The starting design is an 84-residue minibinder against uridine phosphorylase 2.

Target: SSTMIASVISKILPNRMRTFAQFIIRNICEETDPLLHYKVRPVLSISHGMGCLLSIMLHELIKWLLPTPGCRDVVLFRIGTSGGIGLAPGTVVITDKAVDSFFRPQFEQVVLERAPACSAELSGFPTVIGNTMCTHDFYEGQGRLDGALCSFSTEEKLEYLRKAHEAGVRNIEMESTVFAAMCRVCNLKAAVICVTLLNRFEGDQISTPHDVLVEYQSRPQCLVAHFIKKRLGLIA

Starting binder: MSKKEFIIKIENATLTFEYDEDSNELSGTISENATIEDVIKFFSGSREHIREFFKENGIDSDDEIIITFGSPDDTKKLFDLLDS

In silico complex, binder last:
Amino acid sequence: SSTMIASVISKILPNRMRTFAQFIIRNICEETDPLLHYKVRPVLSISHGMGCLLSIMLHELIKWLLPTPGCRDVVLFRIGTSGGIGLAPGTVVITDKAVDSFFRPQFEQVVLERAPACSAELSGFPTVIGNTMCTHDFYEGQGRLDGALCSFSTEEKLEYLRKAHEAGVRNIEMESTVFAAMCRVCNLKAAVICVTLLNRFEGDQISTPHDVLVEYQSRPQCLVAHFIKKRLGLIA
Amino acid sequence: MSKKEFIIKIENATLTFEYDEDSNELSGTISENATIEDVIKFFSGSREHIREFFKENGIDSDDEIIITFGSPDDTKKLFDLLDS
């Protein structure tokens, strides 16, 4: 069954599923005082080819860290893509609260030092703070009209999205509540940063050229890299 | 060569671990034909490699660890941006 699922995903997205999972860890030393005080800053990047693996990978990561008490000073980023709610495609959303399909907070805070992450003047692309709705279903659960089953009208879709927007929702994806829940239980500082690939008020399909979408998907990385460089003293 | 590589083949998947002394970087990958159980074993088995990396680099309880989760392309892009 696991092999069948991976095979189906591979056929749908062959070039993007060649590596199912990887990690890279690099120890980046801060040279603040060469005589006595090197600050050691491990940066670990984990990627996966299957979104359903997030919970599994997060559990295994936590098991990597727990025997080392110093790992309780952890900053964890989820970087991803999302459907925007009233935002131009390419807008980066920094999650304030992860909410369910009824706009109820499942986590009241995704904790981050907000000043570096809110540096819109640094980015050159629009960046907002907003609530992120996490759904169990990609189609009807997100009010999409393009699924195999559709029991509601265009007007019902738009009214649902309007209610979401009024409740502070700015994007929709599928993993942030599980991510935030695990991080809170384990007392890990966490942030969710997802770029919007479309404005859901304007349609359910992405029509943007591939190379533009690739650039959009680099934008959350730009913010996180800037945060890391600033934290490490590599930039002012 | 400052790069050490360790390759493990399991059923229909390949695990690769690399340590690069010049960049002080440890990486692990598992190929696309892996089952979910294989991915669990990959991460579980990587624990000792990560612990050895921490020990060899003097990473202790006072050090902050910054971690990102993303798609397969995000890992390389992050480190490229850090190097720029």
């Amino acid at each position: 069954s696991s092999t069948m699922i991976a095979s189906v995903i591979s056929k749908i997205l062959p070039n993007r599923m060649r590596t199912f999972a990887q990690f890279i860890i690099r120890n980046i030393c801060e040279e603040t005082d060469p005589l006595l005080h090197y600050k050691v800053r491990p940066v670990l990047s984990i990627s996966h080819g299957m979104g359903c693996l997030l919970s599994i990978m997060l559990h295994e990561l936590i098991k990597w860290l727990l025997p080392t008490p110093g790992c309780r000073d952890v900053v964890l980023f989820r970087i991803g893509t999302s459907g925007g709610i009233g935002l131009a495609p390419g807008t980066v959303v920094i999650t304030d609260k992860a909410v369910d399909s009824f706009f109820r907070p499942q986590f009241e805070q995704v904790v981050l030092e907000r000043a570096p992450a809110c540096s819109a003047e640094l980015s050159g692309f629009p960046t907002v703070i907003g609530n992120t709705m996490c759904t169990h279903d990609f189609y009807e659960g997100q009010g999409r009209l393009d699924g195999a089953l559709c029991s509601f009208s265009t007007e019902e879709k738009l009214e649902y999205l309007r209610k979401a927007h009024e409740a502070g929702v700015r994007n929709i994806e599928m993993e942030s509540t599980v991510f935030a829940a695990m991080c809170r239980v384990c007392n890990l500082k966490a942030a969710v940063i997802c770029v919007t690939l479309l404005n859901r008020f304007e349609g359910d399909q992405i029509s943007t050229p591939h190379d533009v979408l690739v650039e959009y998907q680099s934008r959350p990385q730009c913010l996180v890299a800037h945060f890391i460089k600033k934290r490490l003293g590599l930039i002012a | 060569m400052s790069k050490k590589e360790f390759i493990i083949k399991i059923e229909n998947a390949t695990l690769t671990f690399e340590y690069d002394e010049d960049s002080n970087e440890l990486s692990g990958t598992i190929s696309e034909n892996a089952t979910i159980e294989d991915v669990i074993k990959f991460f579980s088995g990587s624990r000792e490699h990560i612990r050895e990396f921490f020990k060899e680099n003097g990473i202790d309880s006072d050090d902050e660890i910054i971690i990102t989760f993303g798609s397969p392309d995000d890992t390389k892009k992050l480190f490229d941006l850090l190097d720029s």

Every structure and binding verdict here comes from computation, not experiment. The binder's fourth strand runs between two target strands, hydrogen-bonding to both, while its third strand pairs with another. Its first helix covers target Phe23 and Trp64, and its second lies against the helix bearing target Ala225. Each variant mutates the incumbent, the best binder so far, and is compared with it.

Ile65 touches target Pro42 and Cys71 and shares backbone hydrogen bonds with target Asp73 and Val75. Which direction does binding move with I65P?

Prediction: Sharply downward. No reliable pose emerges, probably because proline lacks the amide hydrogen needed for strand pairing.

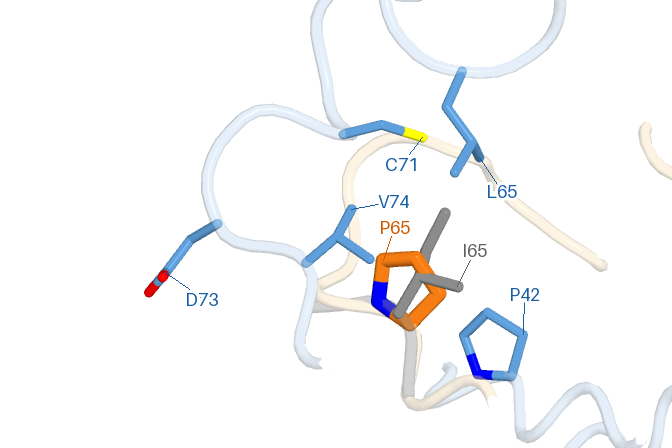
I65P near target Pro42 and Asp73, with the old side chain gray, the new orange and target residues blue. Only one of the repeated predictions is pictured each time, with dashes for its possible hydrogen bonds; the discussion ignores those that don't recur across predictions.

Glu32 pairs with target Arg18's backbone and touches target Phe20; Ser44 grazes target Glu60. Would E32A/S44V make binding worse or better?

Prediction: Much worse. Ala32 contacts only target Met17, while Val44 stays marginal. The lost loop contacts may matter, but neither mutation is isolated.

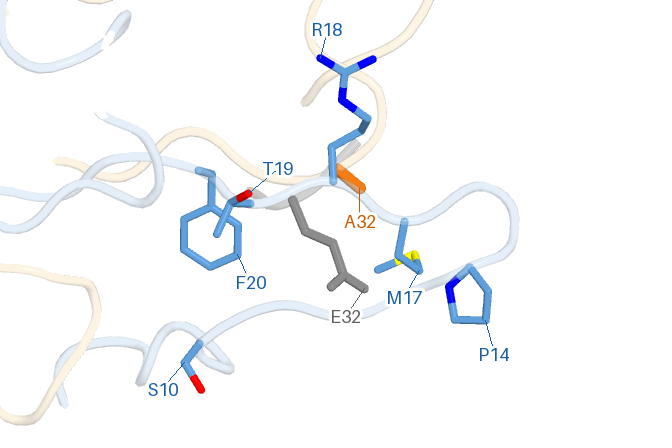
E32A beside target Met17, Arg18 and Phe20.

Leu78, in the second helix, rests against target Ala225 and Ile228. Were the binder to carry L78M, how would it fare?

Prediction: Likely on par with the incumbent. Met78 touches target Gln221, Val224 and Ala225, apparently an even exchange of hydrophobic packing.

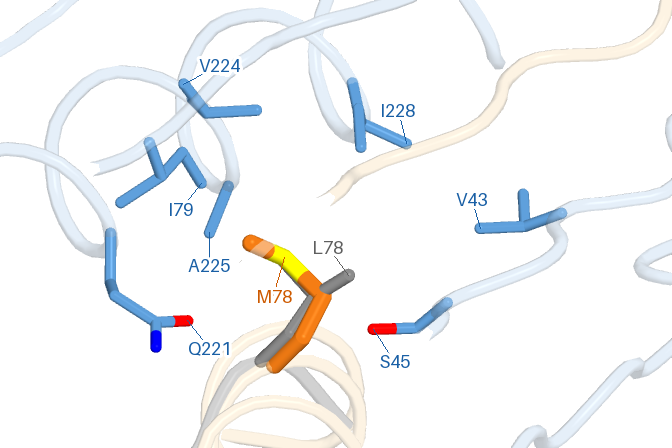
L78M among target Gln221, Val224, Ala225 and Ile228.

Ile50 contacts target Phe23, Ile25 and Trp64; Leu81 contacts target Gln221, Cys222 and Ala225. Does I50M/L81Q leave binding intact?

Prediction: No, it impairs binding severely. Met50 loses target Ile25, and Gln81 loses target Gln221. Poorer packing by either helix could be responsible.

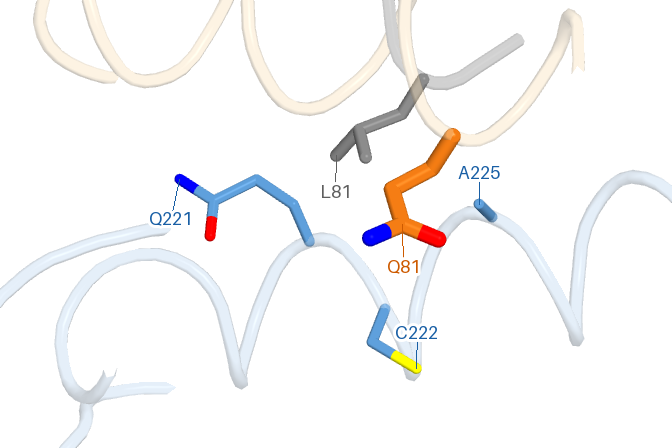
L81Q against target Gln221, Cys222 and Ala225.

Ile67, on the fourth strand, nestles among target Leu44, Leu61 and Val74. What does I67R do to affinity?

Prediction: Lowers it greatly. The binder has no dependable placement, plausibly because this hydrophobic pocket cannot accommodate a long, charged side chain.

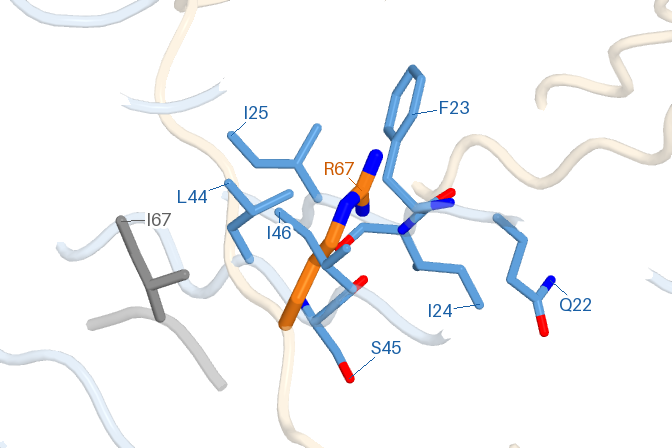
I67R overlaid on the incumbent's pose, near target Phe23, Ile25 and Leu44.

Phe53 lies across target Ile25, Arg26 and Asn27; Phe79 covers target Ile24, Arg26, Val43 and Ser45. Is F53M/F79I a help, a hindrance, or neither?

Prediction: A major hindrance. The pose becomes uncertain. One or both flat rings may be needed to cover these target strands.

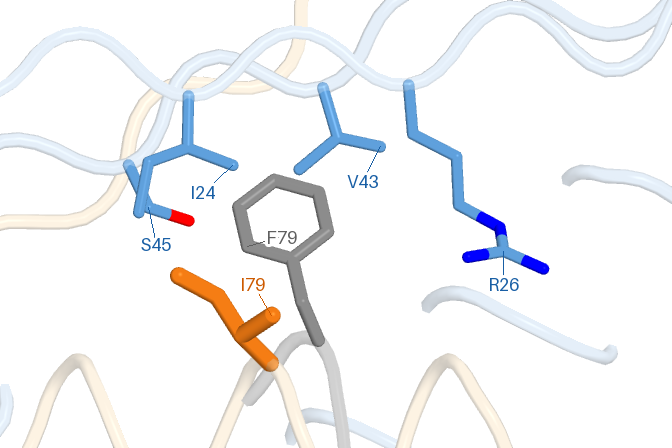
F79I beside target Ile24, Arg26, Val43 and Ser45.

Ile67 meets target Leu44, Leu61 and Val74, and Leu78 meets target Ala225 and Ile228. Which way does binding move with I67V/L78I?

Prediction: Upward, and this variant becomes the incumbent. Val67 keeps the strand pairing and trades target Val74 for Leu76, while Ile78 touches target Gln221 and Val224. These branched hydrophobic residues may fit more comfortably, though their contributions cannot be separated.

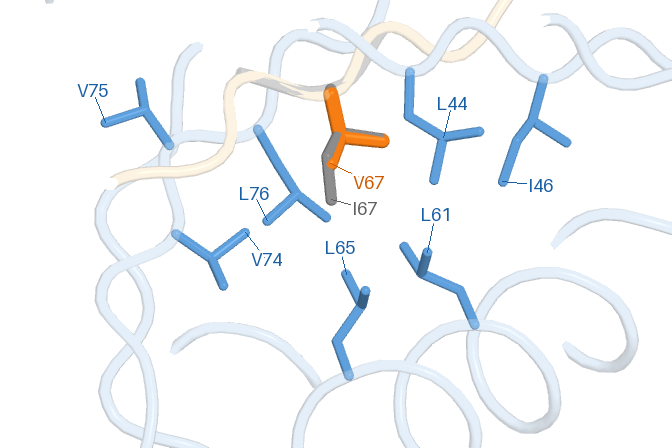
I67V among target Leu44, Leu61, Val74 and Leu76.

Glu32 now forms a salt bridge with target Arg18, and Phe54 touches target Ile25 and Leu65. Would E32R/F54A make the binder worse or better?

Prediction: Far worse. No convincing complex forms. Repulsion between arginines, the cavity left by the ring, or both could explain it.

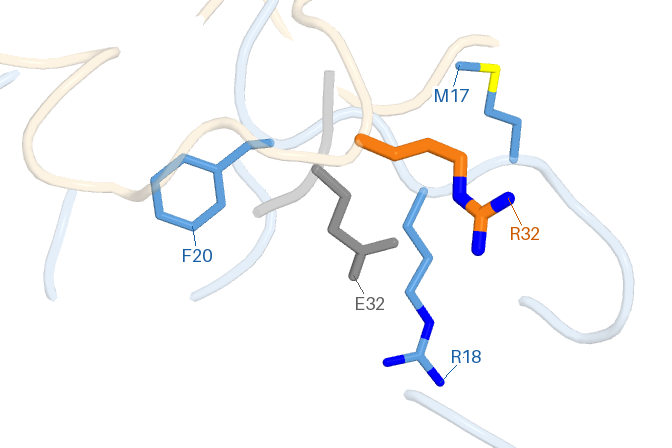
E32R overlaid on the incumbent's pose, near target Met17, Arg18 and Phe20.

The binder's Asp73, in the loop after the fourth strand, makes a salt bridge with target Arg16. How would a binder carrying D73N fare?

Prediction: Likely better than the incumbent, which it replaces. Asn73 gives up the bridge but hydrogen-bonds with target Ser45, Ile46, Ser47 and Gln221, and touches target Ile79. A neutral amide, able to donate as well as accept hydrogen bonds, probably suits this uncharged niche.

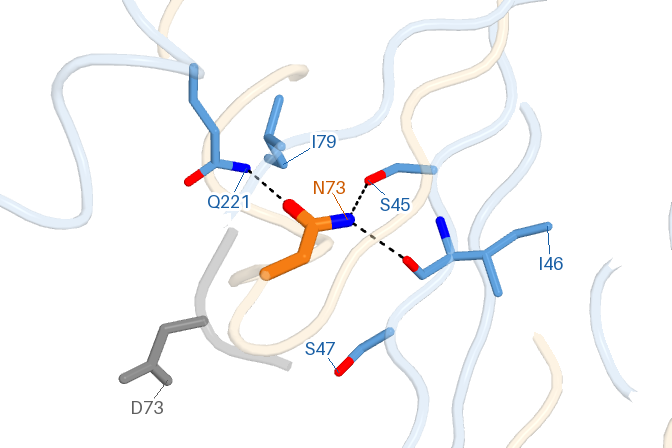
D73N near target Ser45, Ile46, Ser47 and Gln221, with the earlier binder overlaid on the variant's pose.

Ile66 pairs with the backbone of target Pro42 and Leu44 and leans on target Phe77 and Ile228. Does I66Q leave binding intact?

Prediction: No, it badly impairs binding. No trustworthy pose remains, suggesting that a polar amide sits poorly between these hydrophobic neighbours.

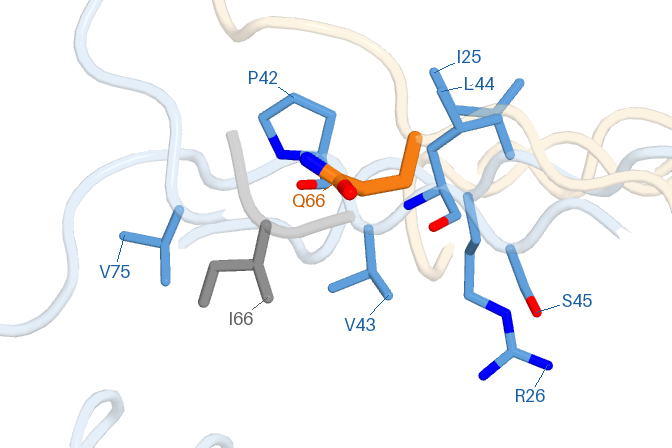
I66Q overlaid on the incumbent's pose, near target Pro42, Val43 and Leu44.

Ser61 skims target Cys71, Arg72 and Asp73. The binder's Thr68 hydrogen-bonds to target Ser45 and touches target Val224. What does S61L/T68V do to affinity?

Prediction: Lowers it steeply, leaving the placement unresolved. Both mutations remove a hydroxyl, but this pair alone cannot show which matters.

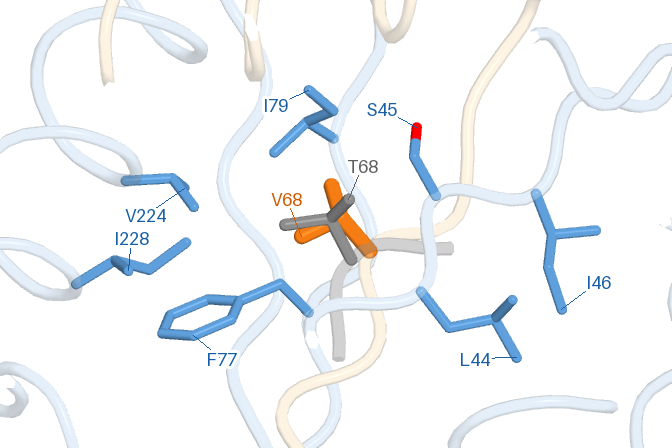
T68V among target Ser45, Phe77, Ile79 and Val224.

Glu32 shares a backbone hydrogen bond with target Arg18, as Gly70 does with target Ile46 and His48. What is the verdict on E32K/G70A: help, hindrance or neither?

Prediction: A serious hindrance, with no settled pose. Lysine may repel target Arg18, or alanine's methyl group may crowd the end of the paired strand.

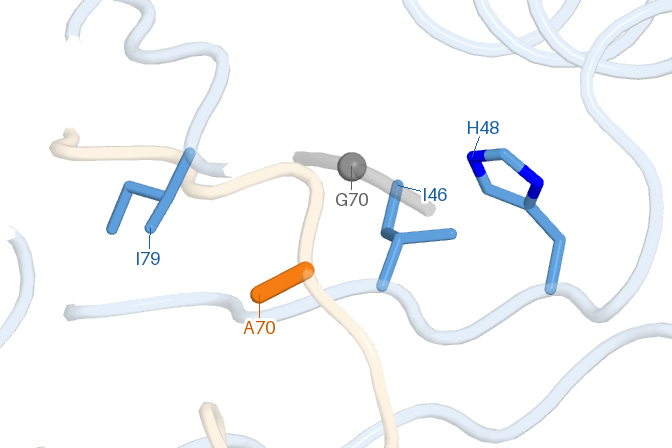
G70A beside target Ile46, His48 and Ile79.

Ser61 sits in a loop, just brushing target Cys71, Arg72 and Asp73. Which direction does binding move with S61L alone?

Prediction: Far downward. Leu61 gains contact with target Thr68 and a backbone hydrogen bond to target Cys71, which does not explain the drop. The first helix loses contacts with target Ala21, Arg26 and Asn27, so the cost may arise there.

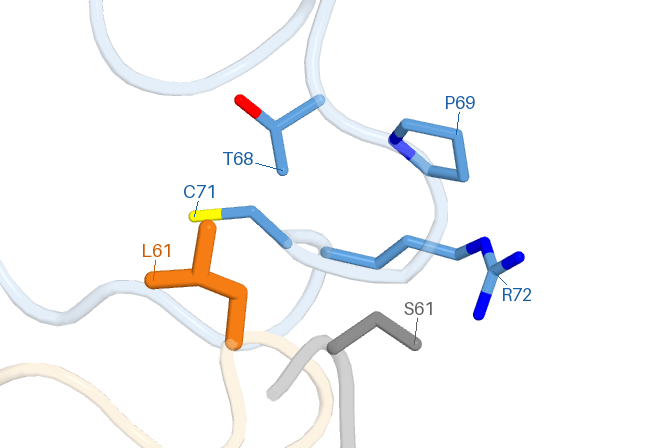
S61L near target Thr68, Cys71 and Arg72.

Ile66 contacts target Phe77 and Ile228, while the binder's Lys77 rests on target Gln221. Would I66Q/K77D make binding worse or better?

Prediction: Much worse, and the complex is poorly defined. I66Q did the same alone, so little can be inferred about K77D.

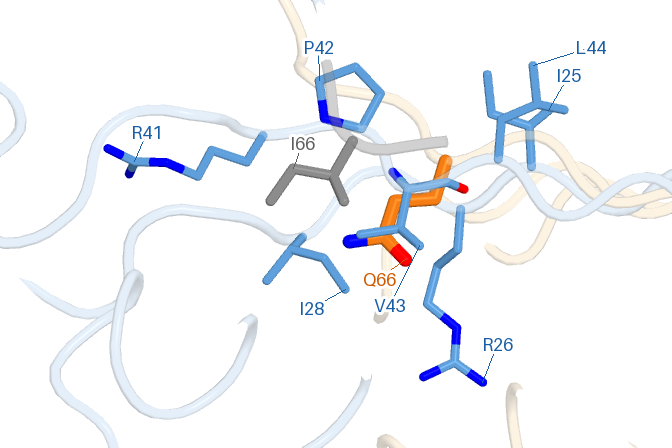
I66Q overlaid on the incumbent's pose, near target Arg41, Pro42 and Leu44.

The binder's Thr68 pairs with target Leu44 and Ile46 and hydrogen-bonds to target Ser45. How would a binder with only T68V fare?

Prediction: Likely worse than the incumbent. Val68 preserves the pairing and touches target Phe77 and Ile79, but loses the bond to target Ser45. Since valine resembles threonine in shape, the hydroxyl probably matters.

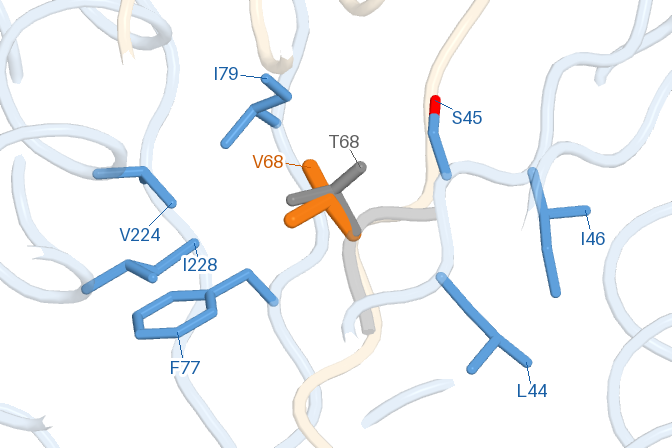
T68V beside target Leu44, Ser45, Ile46 and Phe77.

Ile36, early in the first helix, touches target Leu53. Does I36P leave binding intact?

Prediction: No, it impairs binding. Pro36 makes no consistent target contact. Lost hydrophobic packing is a plausible cause, and proline may also disturb the helix.

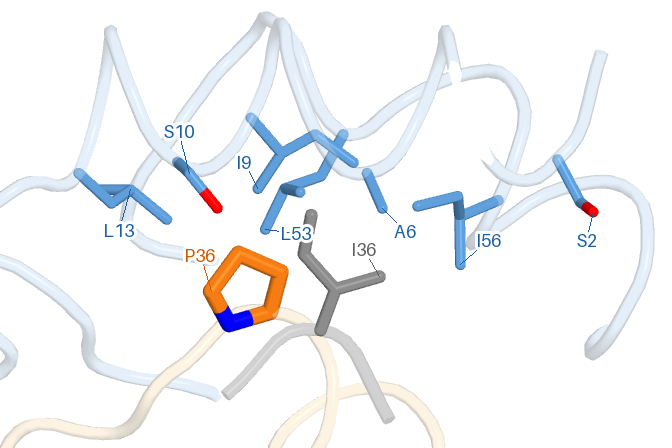
I36P near target Leu53 and Ile56.

Lys76, in the second helix, scarcely reaches target Ile24. What does K76E do to affinity?

Prediction: Lowers it. Glu76 only grazes target Gln22 and Ile24, offering no direct explanation. The binder's Gly70 and Ser71 lose hydrogen bonds to target His48, so the effect may be indirect.

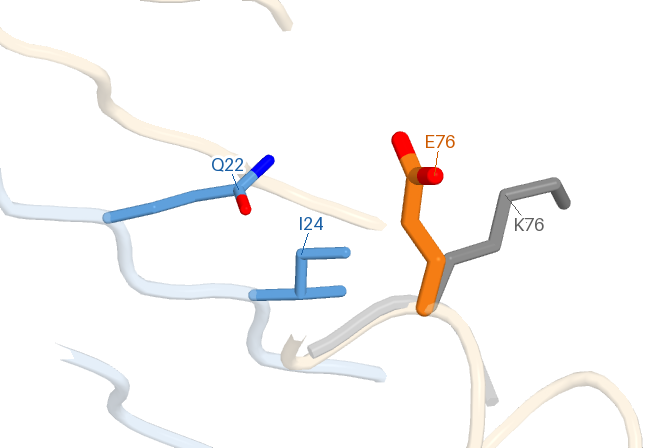
K76E near target Gln22 and Ile24.

Leu82 lies against target Ala225, Ile228 and Lys229. Is L82Q a help, a hindrance, or neither?

Prediction: A large hindrance. Gln82 has no lasting hold on the target, suggesting that leucine anchors the end of the second helix on this hydrophobic patch.

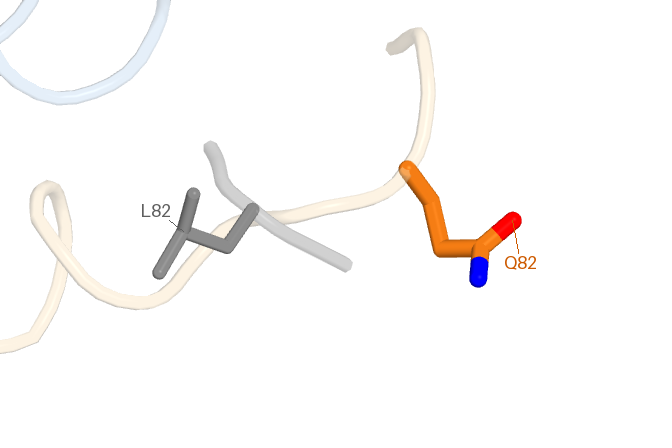
L82Q, with the earlier binder overlaid on the variant's pose.

The best design carries I67V/D73N/L78I and is predicted to bind better than the start, with a confidently modelled interface.

Final binder: MSKKEFIIKIENATLTFEYDEDSNELSGTISENATIEDVIKFFSGSREHIREFFKENGIDSDDEIIVTFGSPNDTKKIFDLLDS

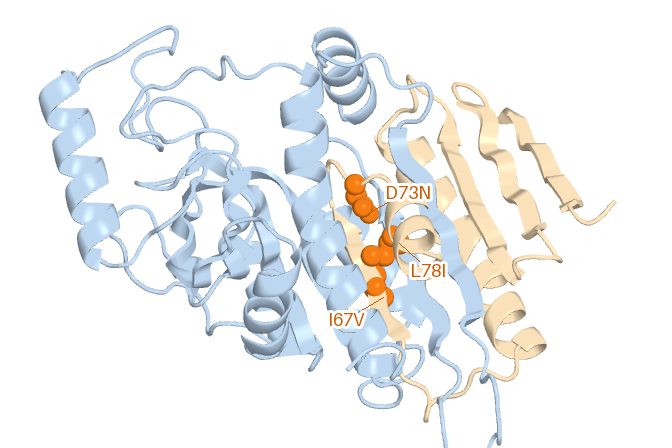
The final complex, with the target pale blue, the binder pale orange and side chains that differ from the start as orange spheres.

What does this target want from a binder? The predictions favor a fourth strand paired along both edges, with hydrophobic side chains at binder positions 65 to 67 and a threonine at 68 for target Ser45. In the following loop, they prefer asparagine to aspartate at 73, linking target Ser45 and Gln221.

They also favor hydrophobic helix faces: Ile36 against target Leu53, and Ile78 and Leu82 along target Val224 to Lys229. Binder position 78 accepts leucine or methionine too. Glu32, Ile50, Phe53, Phe54, Gly70, Phe79 and Leu81 look worth keeping, although they were changed only in pairs.

The predictions argue against proline at binder positions 36 and 65, arginine at 67, and glutamine at 66 or 82. Even lightly engaged positions need care, since S61L and K76E each weaken modelled binding.